# Shaping an antibody against a Clostridiales UPF0102 protein

The binder covers a surface made of a helical face, a neighboring pair of strands and the short loop between them. The target is UPF0102 protein DDW86_08000 from a Clostridiales bacterium, and the binder is an antibody Fv.

Target sequence: MNQRKGENRILSTYRRELGKWGEEQACQYLIRQGYRIVYRNYRCPFGEVDIIASGEDQLVFAEVKTRTSTAFGTPAQAVNRKKQSRYRKAALCFLQDRHWKNASCRFDILEVFVRPDSSFHIHHIPNAYGV

Starting design: VH: EVQLVESGGGLVQPGGSLRLSCAASGFKIIYHAIHWVRQAPGKGLEWVASINLLIQYTSYADSVKGRFTISADTSKNTAYLQMNSLRAEDTAVYYCARANNGYDYDGAYFDYWGQGTLVTVSS VL: DIQMTQSPSSLSASVGDRVTITCRASQSISSYLAWYQQKPGKAPKLLIYSASSLQSGVPSRFSGSRSGTDFTLTISSLQPEDFATYYCQQARDVRRTFGQGTKVEIK

All structures and effects here are computed, not measured. Numbering runs sequentially along each chain. Binder residues are marked VH or VL, and unmarked residues belong to the target. Each trial is compared with the baseline, the best design so far.

## 1. VH G102D

VH G102, in CDR-H3, makes a backbone-to-backbone hydrogen bond with F120. Does VH G102D strengthen binding?

No, predicted binding gets weaker. The aspartate only grazes F120, and VH D104 loses its hydrogen bonds to F120 and H121. Adding a side chain probably disturbs the loop's fit against the strand.

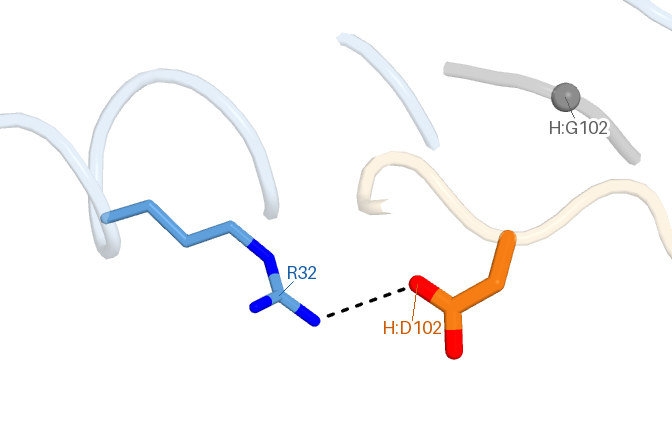
VH G102D near R32, with the old binder laid onto the new pose, the old side chain gray, the new one orange and target residues blue. Here and below, any dashes link polar atoms that lie close in one sampled model; the text goes by what most predictions agree on, which may be fewer bonds.

## 2. VH Y103W

VH Y103 lies against R32 and F120. Would VH Y103W hurt how the binder sticks?

No, it should actually help, and it becomes the baseline. Tryptophan keeps those contacts and reaches Y29, suggesting that its ring fits this partly aromatic patch better than tyrosine's.

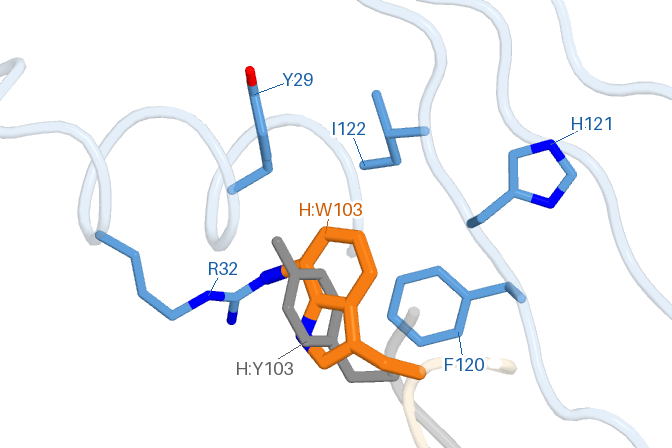
VH Y103W with Y29, R32, F120, H121 and I122.

## 3. VH D104N

VH D104 pairs its backbone with that of F120. Could VH D104N weaken the interaction?

Yes, it is predicted to. The backbone bond survives, so the contacts do not explain the loss. The negative charge may matter.

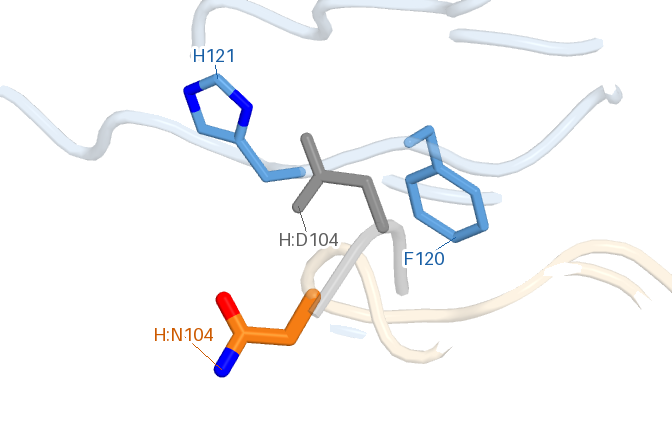
VH D104N beside F120 and H121, with the old binder laid onto the new pose.

## 4. VH A108T

VH A108 rests against D117 in the target's loop. Would the VH A108T variant outcompete the baseline?

Yes, the prediction says it would, and the change is kept. Threonine hydrogen-bonds to the D117 backbone and touches S118 and S119. A small side chain with a hydroxyl seems to suit this polar turn.

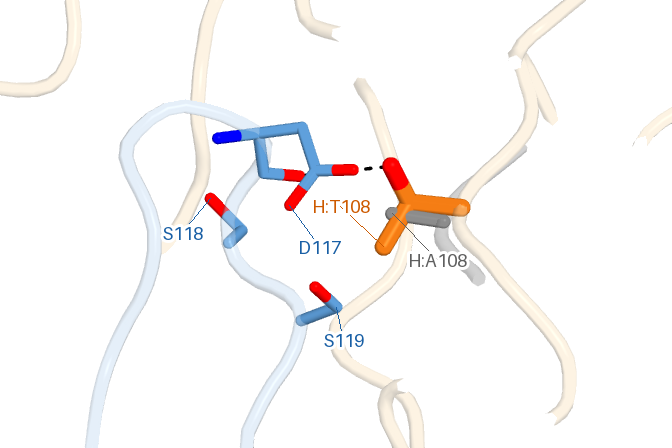
VH A108T with D117, S118 and S119.

## 5. VL V94L

VL V94, in CDR-L3, also touches D117. Does VL V94L strengthen binding?

No, predicted binding stays about the same, so valine remains. Leucine reaches P116 too, but VH N52 trades a hydrogen bond to S118 for one to the R115 backbone, and VH I55 leaves V114. Gains and losses may cancel.

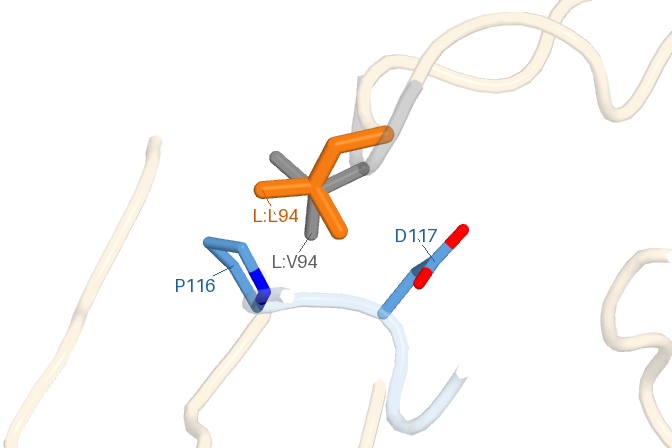
VL V94L with P116 and D117.

## 6. VH W103Q, D104T and T108N

VH W103 covers Y29, R32 and F120 through I122, VH D104 pairs with F120, and VH T108 holds the D117 turn. Would VH W103Q, D104T and T108N together hurt binding?

Yes, they are predicted to hurt badly, and the binder can no longer be placed reliably. Losing the aromatic ring is a plausible cause, but the changes cannot be separated.

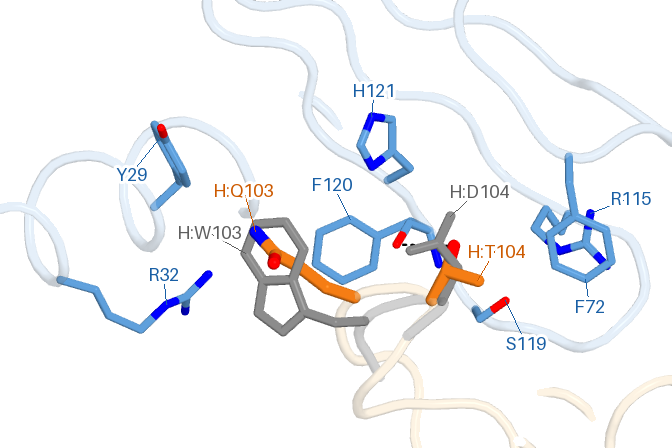
VH W103Q and D104T near Y29, R32, F120 and H121.

## 7. VH N52Y, L53H and L54V

In CDR-H2, VH N52 hydrogen-bonds to S118 and the P116 backbone, VH L53 touches Y14, and VH L54 sits against E17, L18 and W21. Could VH N52Y, L53H and L54V weaken the interaction?

Yes, the predicted loss is large, and no trustworthy pose emerges. Tyrosine may crowd the target's loop while valine falls short of the helix, though no single change is isolated.

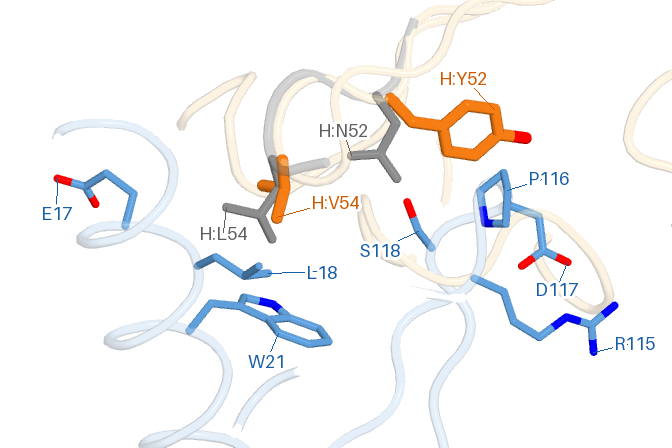
VH N52Y and L54V, laid onto the earlier design's pose, near L18, W21, P116 and S118.

## 8. VH I55V, VH N101S and VL D93E

VH I55 contacts T68, V114 and P116, VH N101 leans on W21, and VL D93 brushes D117. Would a variant with VH I55V, VH N101S and VL D93E outcompete the baseline?

Plausibly not; they look evenly matched, and the baseline stays. Valine loses P116, serine only skims W21 and S118, and glutamate finds no lasting partner. These positions appear to tolerate conservative changes.

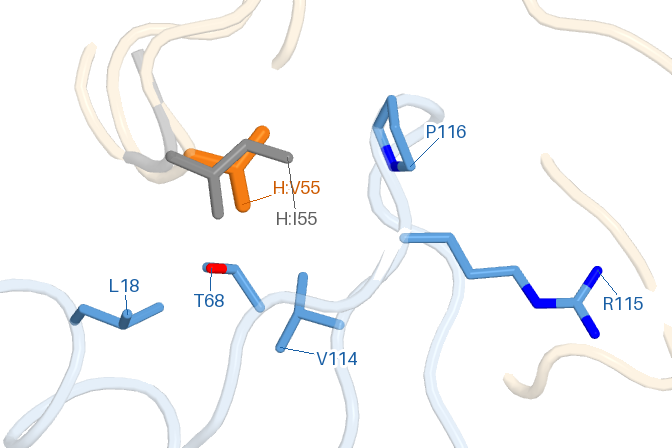
VH I55V with T68, V114 and P116.

## 9. VH L54F

VH L54 nestles among E17, L18 and W21 on the helix. Does VH L54F strengthen binding?

No, predicted binding gets far weaker, and the pose becomes uncertain. Both residues are hydrophobic, so shape is the likely problem: a rigid ring may not fit where leucine does.

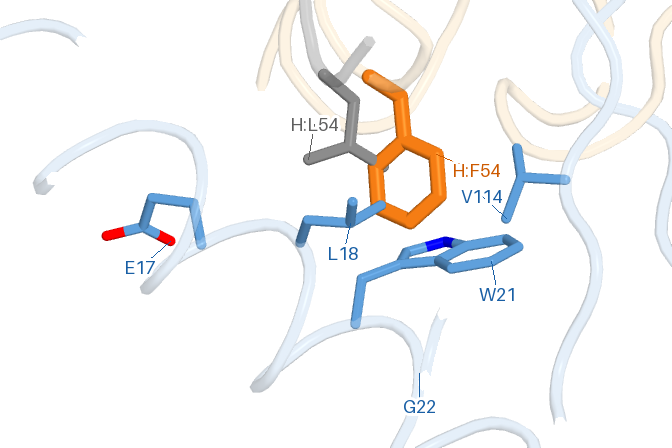
VH L54F, laid onto the earlier design's pose, with E17, L18, W21, G22 and V114.

## 10. VH D106E

VH D106 has no persistent contact with the target. Would VH D106E hurt binding?

No, it likely has no real effect, and it is not kept. Glutamate preserves the charge and finds no steady partner here either.

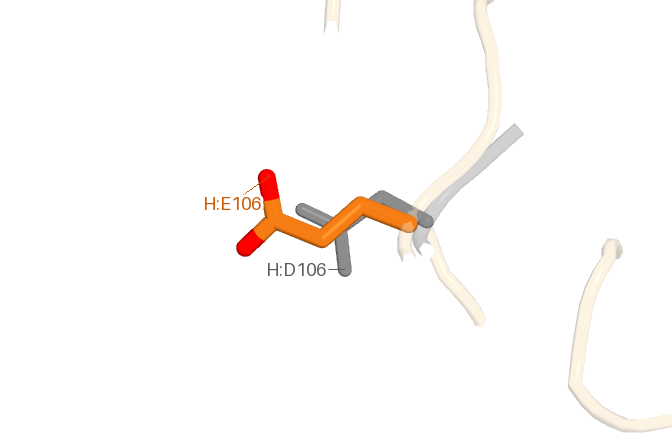
VH D106E, with no target residue close enough to draw.

## 11. VH Y31P, VH I55V and VL D93L

VH Y31, in CDR-H1, hydrogen-bonds to E17 and lies against W21. VH I55 touches T68, V114 and P116, and VL D93 grazes D117. Could VH Y31P, VH I55V and VL D93L weaken the interaction?

Yes, severely, according to the prediction. Proline keeps W21 but loses E17, as does VH L54. Valine retains its contacts, and the new VL leucine makes no stable ones. Since VH I55V was tolerated in trial 8, proline is the likelier cause, though VL D93L may contribute.

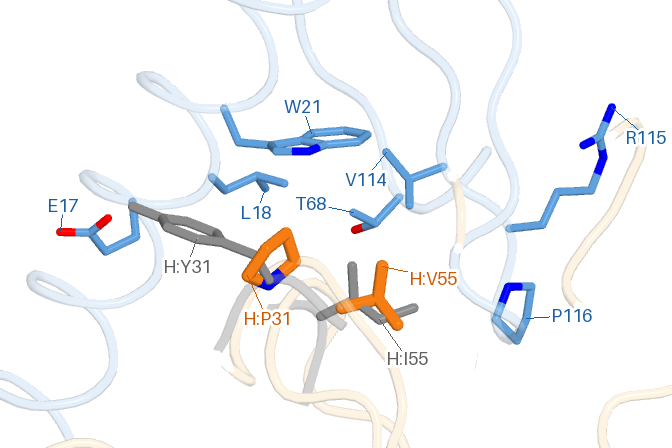
VH Y31P and I55V with E17, W21, T68, V114 and P116.

## 12. VH Y31K

VH Y31 spans acidic E17 and aromatic W21. Would the VH Y31K variant outcompete the baseline?

No, it is predicted to lose by a wide margin, with no dependable pose. Lysine might pair with E17, but it lacks a ring to lay against W21 and brings positive charge near K20. Tyrosine's combination of ring and hydroxyl probably matters more.

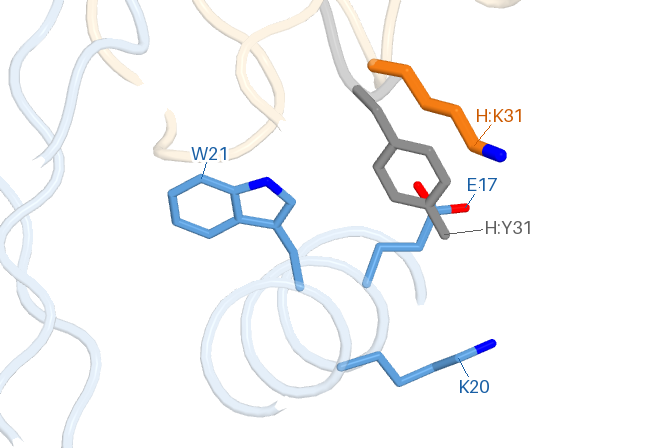
VH Y31K with E17, K20 and W21.

## 13. VH N101S, VH G102T and VL D93L

VH N101 touches W21, VH G102 pairs with the F120 backbone, and VL D93 is barely in reach of D117. Do VH N101S, VH G102T and VL D93L strengthen binding?

No, predicted binding falls sharply, and the binder's placement is unclear. VH N101S was tolerated in trial 8, while replacing this glycine hurt in trial 1. That points toward threonine without clearing VL D93L.

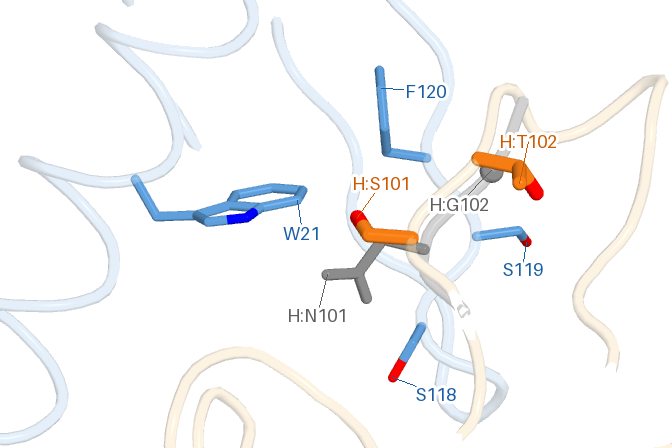
VH N101S and G102T with W21, S118, S119 and F120.

## 14. VH I34M, W103F and D106E

VH I34 and D106 make no steady target contacts, while VH W103 covers Y29, R32 and F120 through I122. Would VH I34M, W103F and D106E hurt binding?

No, together they should help, and they become the baseline. Phenylalanine keeps Y29, R32 and F120, glutamate forms a salt bridge with R32, and methionine stays off the interface. VH Y31 and N101 gain hydrogen bonds to W21. Because VH D106E alone did nothing, the smaller ring may give it access to R32, but the credit belongs to the combination.

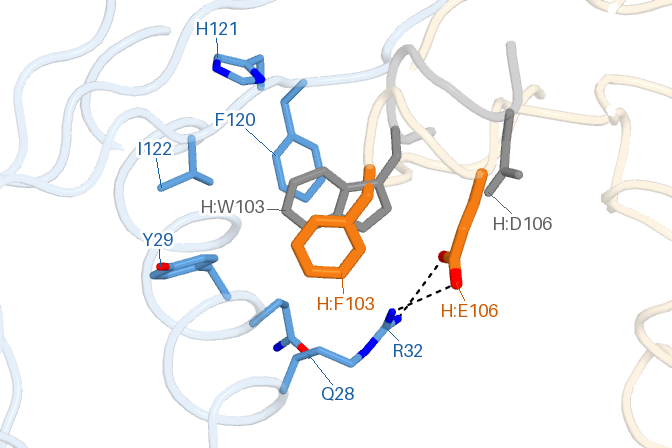
VH W103F and D106E with Y29, R32 and F120.

## What this target wants

The best design carries VH I34M, Y103F, D106E and A108T. It is predicted to bind far better than the start, with a confidently modelled interface.

Final design: VH: EVQLVESGGGLVQPGGSLRLSCAASGFKIIYHAMHWVRQAPGKGLEWVASINLLIQYTSYADSVKGRFTISADTSKNTAYLQMNSLRAEDTAVYYCARANNGFDYEGTYFDYWGQGTLVTVSS VL: DIQMTQSPSSLSASVGDRVTITCRASQSISSYLAWYQQKPGKAPKLLIYSASSLQSGVPSRFSGSRSGTDFTLTISSLQPEDFATYYCQQARDVRRTFGQGTKVEIK

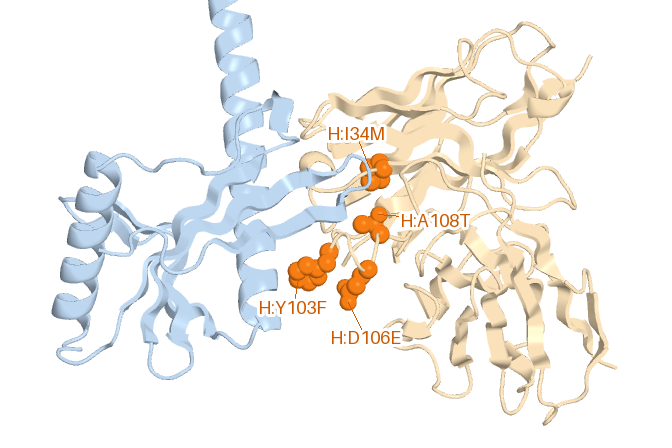
The final complex, with the target pale blue, the binder pale orange and side chains that differ from the start as orange spheres.

On the helix around E17, L18 and W21, the predictions favor tyrosine at VH 31 and leucine at VH 54. Along the F120 strand, they favor glycine at VH 102 and aspartate at VH 104, both pairing through their backbones. Between these, VH 103 suits a tryptophan or phenylalanine ring against Y29, R32 and F120, with phenylalanine tested only alongside VH M34 and E106. The turn from P116 to S119 favors threonine's hydroxyl at VH 108, with VH N52 supplying further hydrogen bonds.

Conservative changes at VH 55, VH 101, VL 93 and VL 94 bring no predicted gain. The predictions argue against adding a side chain at VH 102, removing the ring at VH 31, putting phenylalanine at VH 54 or neutralizing VH 104.